Mutations in a minibinder modelled against an archaeal Cas2

The surface covered by the binder was a stretch of beta sheet, with neighbouring loops and a short helical segment, on the archaeal CRISPR-associated endoribonuclease Cas2. The binder was a helical protein of 70 residues, and each variant was made from, and compared with, the best design so far. All structures and effects reported here are predictions from a structural model, and none was verified by measurement.

Target sequence: MYLIIVYDVGVERLDAVRQYLKTQLTWIQNSVFEGPATPSQLAAIKKTLSELIDKTNDSIIFYILRNKKVMKKKTLGVTKGTISNIL

Starting binder sequence: DEEDDEEFTEEEREFFRENPRFNGRLAFVDFVERVAEEADDGEDRDDLRDFLRDLRRFIRSRRAAARARQ

With p.Asp40Glu as the mutation, the predicted affinity for the target was maintained. The starting design could not be placed reliably on Cas2, and the longer acid, in a binder loop, found no lasting partner. The starting design was retained.

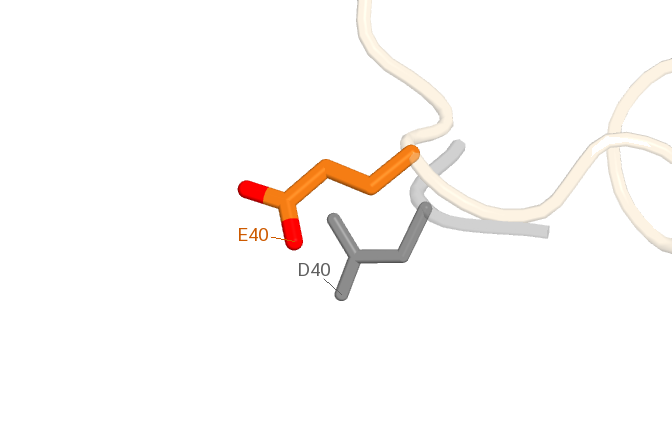
Binder p.Asp40Glu (old side chain gray, new orange), with the old binder overlaid on the new pose and no target residue, otherwise blue, near enough to draw. The close-ups each come from a single predicted structure, whose polar contacts are dashed; the description keeps to bonds found in a majority of the models.

Predicted binding after p.Leu55Val deteriorated. The mutation put a shorter, branched side chain, less suited to helices, into the binder's third helix. Neither design docked reliably, so contacts could not explain the decline.

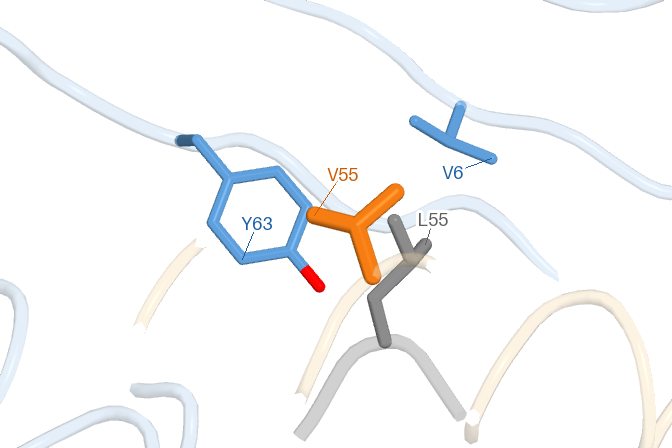
Binder p.Leu55Val with target Val6 and Tyr63.

Binding was evaluated for p.Arg25Ile, which was predicted to help. The previously uncertain binder now had a defined position, with Ile25 of its second helix against target Val6 and Ser31. A compact hydrocarbon probably suited this patch better than a long, charged arginine. The mutation was carried forward.

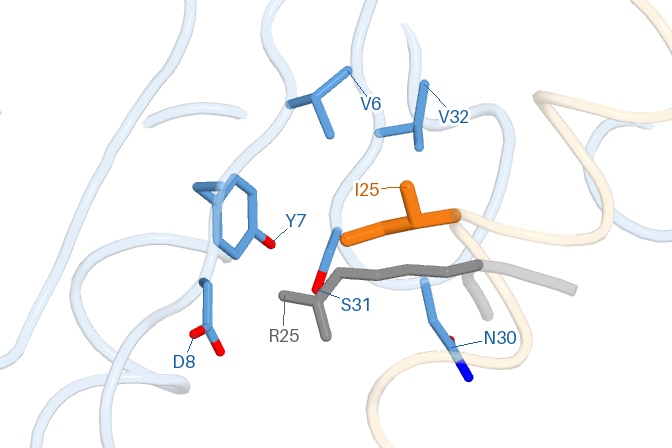
Binder p.Arg25Ile with target Val6, Ser31 and their neighbours.

With p.Val35Tyr and p.Glu38Trp, the modelled association seemed to deteriorate. In the second helix, Val35 had rested against target Lys74, which Glu38 had grazed. The variant could not be docked reliably; the two rings may have been too bulky, but their effects were not separable.

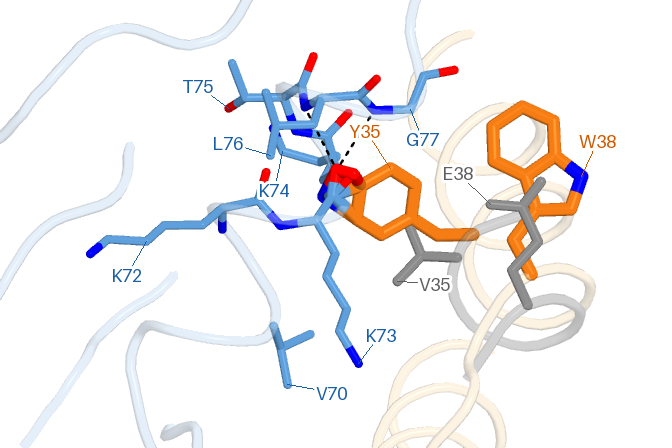
Binder p.Val35Tyr and p.Glu38Trp beside the target segment from Lys72 to Gly77.

Predicted affinity following p.Phe28Val decreased. Phe28, also in the second helix, had covered target Ile4 and Val32, and without it the binder's placement became uncertain. Valine was probably too short to fill this hydrophobic site.

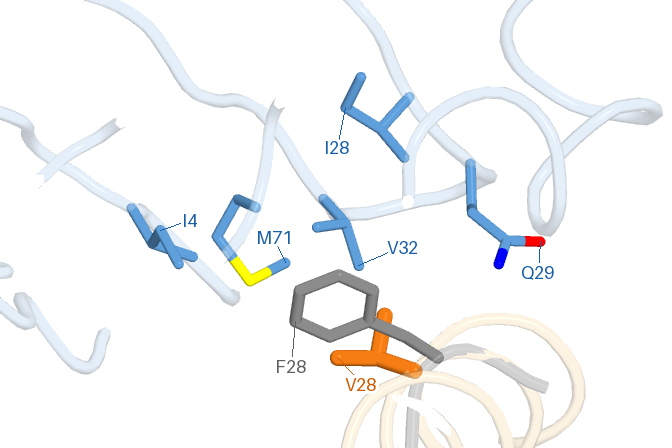
Binder p.Phe28Val overlaid on the earlier pose, with target Ile4, Ile28 and Val32.

Computed binding after p.Phe58Tyr and p.Arg62Lys deteriorated sharply. In the third helix, Phe58 had lain across target Val6 to Asp8 and Ser59 to Ile61. Arg62 had touched target Ser59, formed a salt bridge with Asp8 and hydrogen-bonded to the Asn57 backbone. No dependable docking remained. A hydroxyl forced into a snug site, or the loss of arginine's broad hydrogen-bonding group, could each have been responsible.

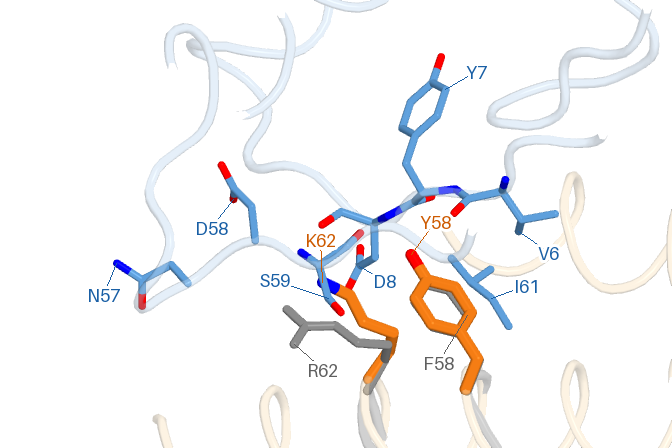
Binder p.Phe58Tyr and p.Arg62Lys overlaid on the earlier pose, with target Val6, Asp8, Asn57, Ser59 and Ile61.

The mutation p.Leu55Tyr was predicted to hurt binding severely. Leu55 had sat against target Val6, whereas the tyrosine variant had no reliable placement. Since valine had also fared worse, the position appeared to need the size and shape of leucine.

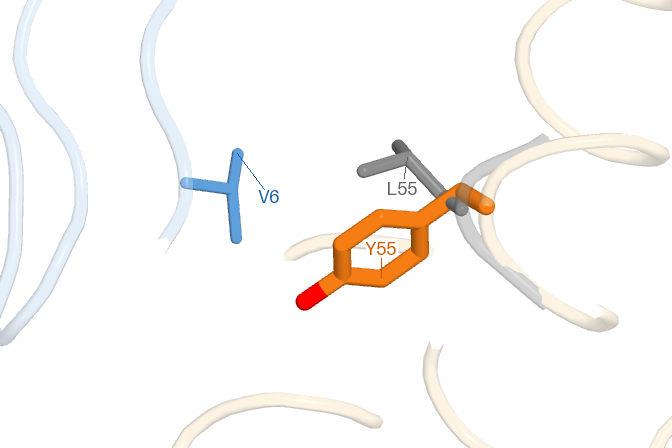
Binder p.Leu55Tyr overlaid on the earlier pose, with target Val6.

With p.Asp47Glu, the modelled association seemed to improve. Asp47, in the third helix, had formed a salt bridge with target Arg66. Glu47 kept it, touched target Leu65, and added hydrogen bonds to the Arg66 backbone and, through its own backbone, to target Tyr63. The extra reach probably outweighed binder Phe31 losing touch with target Gly77 and Val78. The mutation was kept.

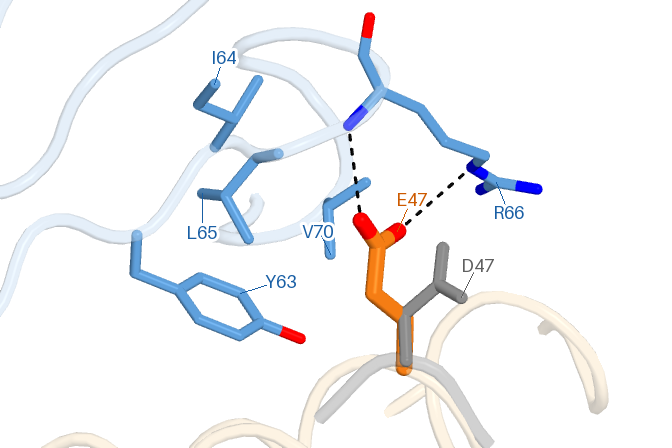
Binder p.Asp47Glu with target Tyr63, Leu65 and Arg66.

Predicted affinity following p.Phe51Leu increased. Both side chains, one turn further along the third helix, lay against target Ile4 and Tyr63, so the contacts did not explain the gain. The smaller, more flexible leucine may have fitted more easily, and it was carried forward.

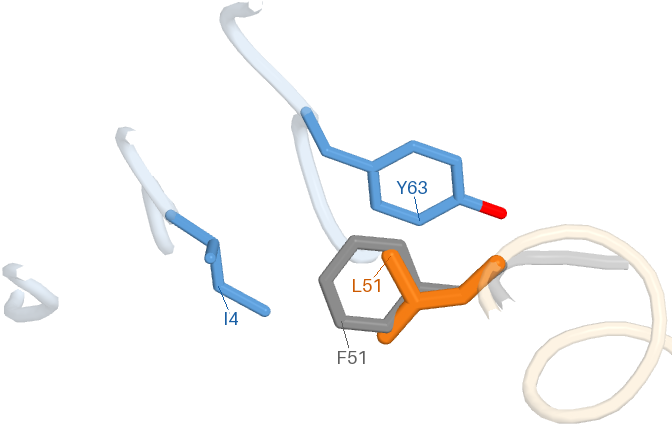
Binder p.Phe51Leu with target Ile4 and Tyr63.

Computed binding after p.Arg21Phe deteriorated greatly. Arg21, in a binder loop, had formed a salt bridge with target Asp8; Phe21 instead leaned on target Tyr7, Asp8 and Ser31, and binder Phe58 lost contact with Asp8. New contacts with target Tyr63, Arg66 and Met71 did not compensate, which suggested that the acid needed a charged partner more than a hydrophobic cover.

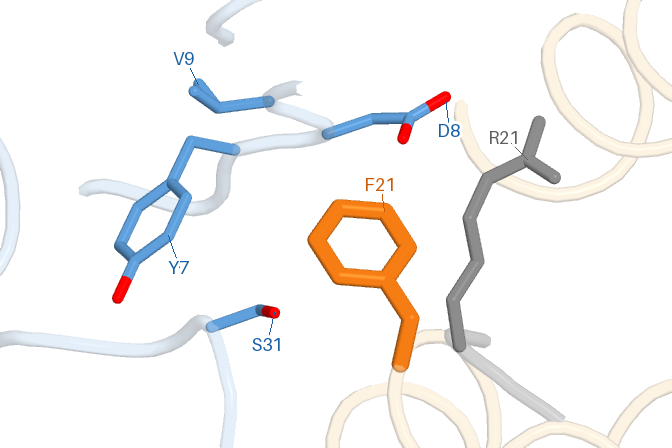
Binder p.Arg21Phe with target Tyr7, Asp8 and Ser31.

Binding was evaluated for p.Phe28Tyr, p.Glu43Arg and p.Asp50Ser, which together were predicted to help. Tyr28 preserved the ring's contacts with target Ile4, Ile28 and Val32 and added a hydrogen bond to Glu34. In the third helix, Ser50 hydrogen-bonded to target Tyr63, which Asp50 had only brushed, and Arg43 lay against target Arg66 despite their like charges, where Glu43 had lacked a partner. Binder Val32 and Val35 also reached target Met71, and binder Asp40 paired with target Lys74. The new hydrogen bonds were plausible contributors, but no mutation was isolated. All three were kept.

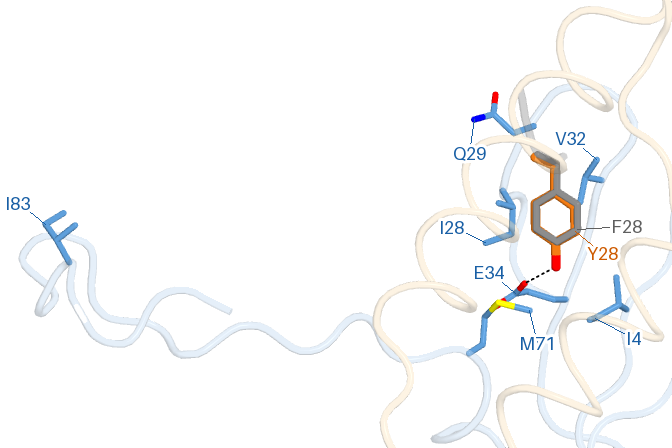
Binder p.Phe28Tyr with target Ile4, Ile28, Val32 and Glu34.

With p.Glu14Ala and p.Phe31Glu, the modelled association seemed to hold. Position 14, in the first helix, had no stable target contact in either form. Glu31 gave up the ring's contact with target Met71 and merely skimmed Lys73, and binder Glu47 lost its bond to target Tyr63. The ring seemed dispensable, but the variant was not adopted.

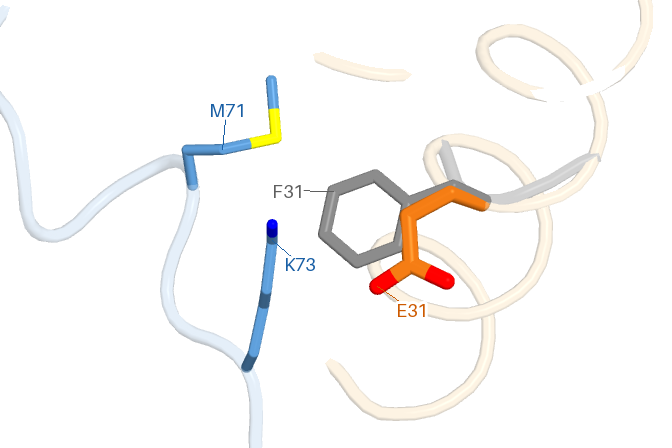
Binder p.Phe31Glu with target Met71 and Lys73.

Predicted affinity following p.Phe22Tyr and p.Arg62Pro decreased. The loop residue Tyr22 stayed against target Asp8 and gained a hydrogen bond to it, but Pro62 lost all of the arginine's contacts with target Asp8, Asn57 and Ser59. The salt bridge from binder Asp40 to target Lys74 also disappeared. Proline, uncharged and disruptive to helices, was the likelier cause, although it was not tested alone.

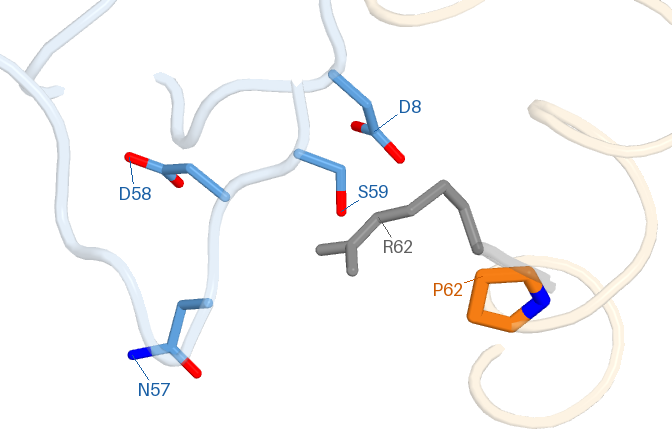
Binder p.Arg62Pro with target Asp8, Asn57 and Ser59.

Computed binding after p.Asp44Asn remained comparable. This third-helix residue stayed against target Val70 and exchanged its salt bridge with target Arg66 for a hydrogen bond, so its charge appeared unnecessary. Binder Asp40 settled against target Lys74, while binder Glu47 lost its bond to target Tyr63. The best design so far was unchanged.

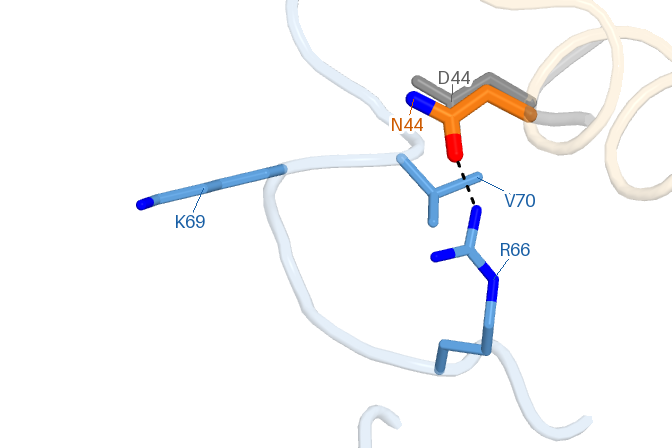
Binder p.Asp44Asn with target Arg66, Lys69 and Val70.

The mutation p.Asp46Glu was predicted neither to help nor to hurt binding, and was not kept. Neither acid engaged the target consistently from this third-helix position, and the link from binder Asp40 to target Lys74 lapsed at no evident cost.

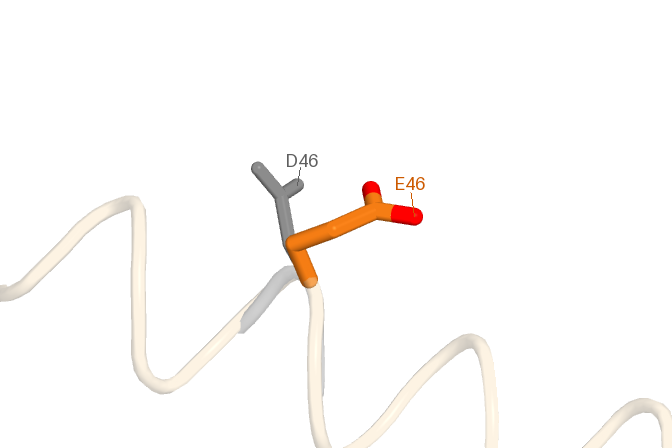
Binder p.Asp46Glu, with the old binder overlaid on the new pose and no target residue near enough to draw.

With p.Arg43Asp and p.Leu48Met, the modelled association seemed to hold. Asp43 removed the like-charge pairing but hardly reached target Arg66, and Met48 kept the leucine's contact with target Val70 but not Met71. Binder Val32 and Val35 also left Met71, and Asp40 left target Lys74, while binder Asp44 and Glu47 gained contacts with target Asn67 and Leu65, respectively. Gains and losses may have cancelled, and neither mutation was retained.

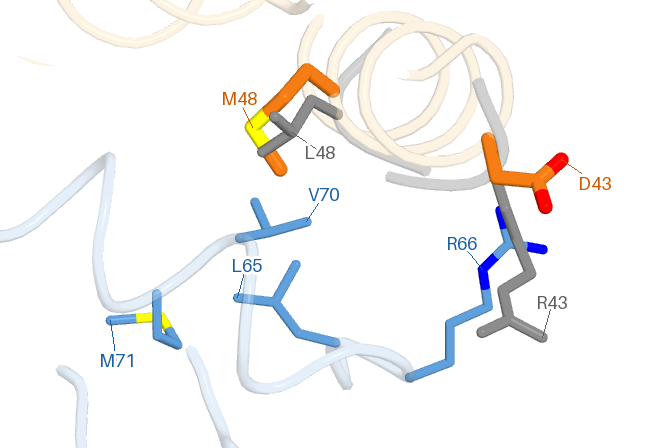
Binder p.Arg43Asp and p.Leu48Met with target Arg66, Val70 and Met71.

Predicted affinity following p.Asp44Asn and p.Ile59Leu increased. Asn44 again hydrogen-bonded to target Arg66 and touched Val70, while position 59, in the third helix, had no persistent target contact before or after. Binder Arg21 gained a hydrogen bond to the target Val9 backbone, and binder Asp40 lost target Lys74. Because p.Asp44Asn alone had been neutral, the gain pointed to Leu59 or the combination, perhaps through leucine's greater preference for helices. Both were carried forward.

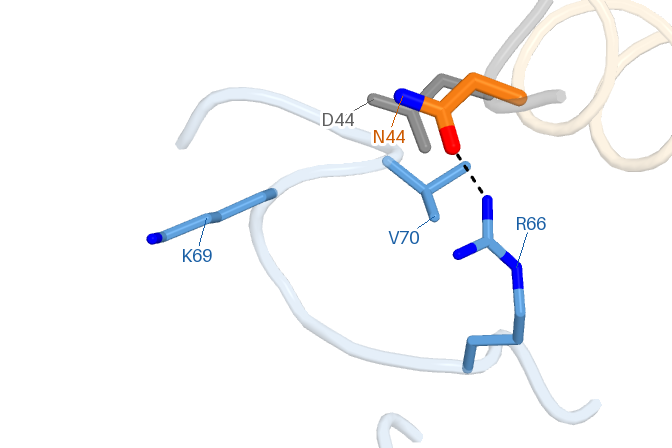
Binder p.Asp44Asn with target Arg66, Lys69 and Val70.

Computed binding after p.Glu14Ala and p.Val35Ile remained comparable. Position 14 again had no partner, while Ile35 kept the valine's contact with target Met71 and extended to Lys73. Binder Tyr28 reached Met71 as binder Val32 and Leu48 left it, apparently an even exchange. The pair was not adopted.

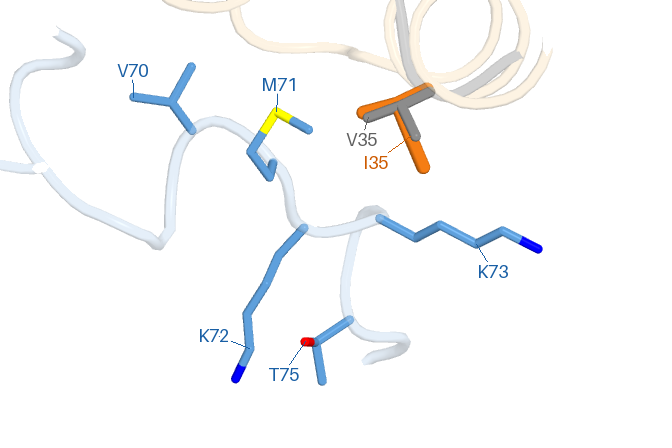
Binder p.Val35Ile with target Met71, Lys73 and their neighbours.

Binding was evaluated for p.Val35Ile alone, which was predicted neither to help nor to hurt. Ile35 touched target Met71 as valine had, and binder Val32 and Leu48 again lost that contact. The extra carbon seemed only to redistribute the packing, and valine was retained.

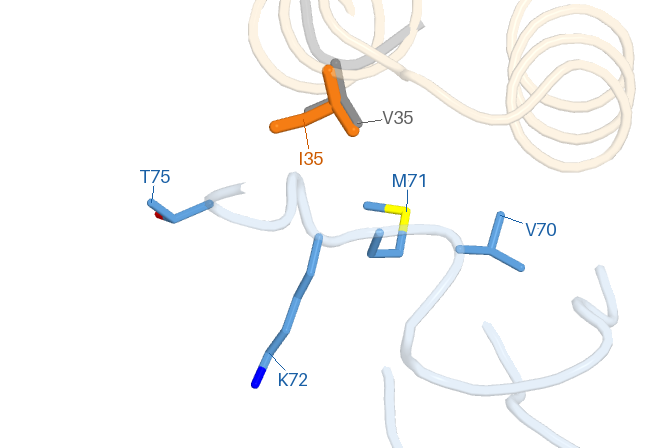
Binder p.Val35Ile with target Val70, Met71, Lys72 and Thr75.

The best design overall carried p.Arg25Ile, p.Phe28Tyr, p.Glu43Arg, p.Asp44Asn, p.Asp47Glu, p.Asp50Ser, p.Phe51Leu and p.Ile59Leu. It was predicted to bind far better than the starting design, with a confidently modelled interface.

Final binder sequence: DEEDDEEFTEEEREFFRENPRFNGILAYVDFVERVAEEADDGRNRDELRSLLRDLRRFLRSRRAAARARQ

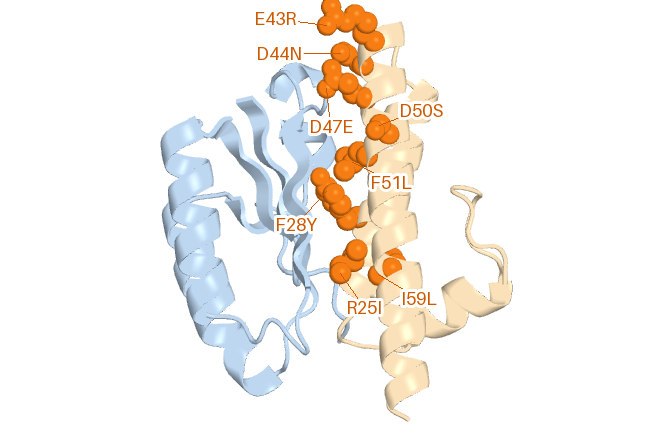
The final complex, with the target pale blue, the binder pale orange and side chains that differ from the start as orange spheres.

The predictions favored a hydrophobic centre matched in size to the target's sheet: binder Ile25 and Leu55 over target Val6, Leu51 against target Ile4 and Tyr63, and Phe58 across the strands bearing target Val6 and Ile61. Binder position 28 favored a ring over target Ile4, Ile28 and Val32, with tyrosine also able to reach target Glu34.

At the edges, the predictions favored complementary polar groups: binder Arg21 and Arg62 at target Asp8, a glutamate at binder position 47 for target Arg66, and possibly a small hydroxyl at binder position 50 for target Tyr63. The binder residues around target Val70 and Met71 were more tolerant, and changes at binder positions 14, 40 and 46 made little difference. The changes to avoid were restoring the charge at binder position 25, shrinking position 28, moving to valine or tyrosine at 55, and replacing the arginine at 21 with a ring. On evidence from paired mutations only, the predictions also argued against replacing binder Arg62, altering Phe58 or placing large rings at 35 and 38.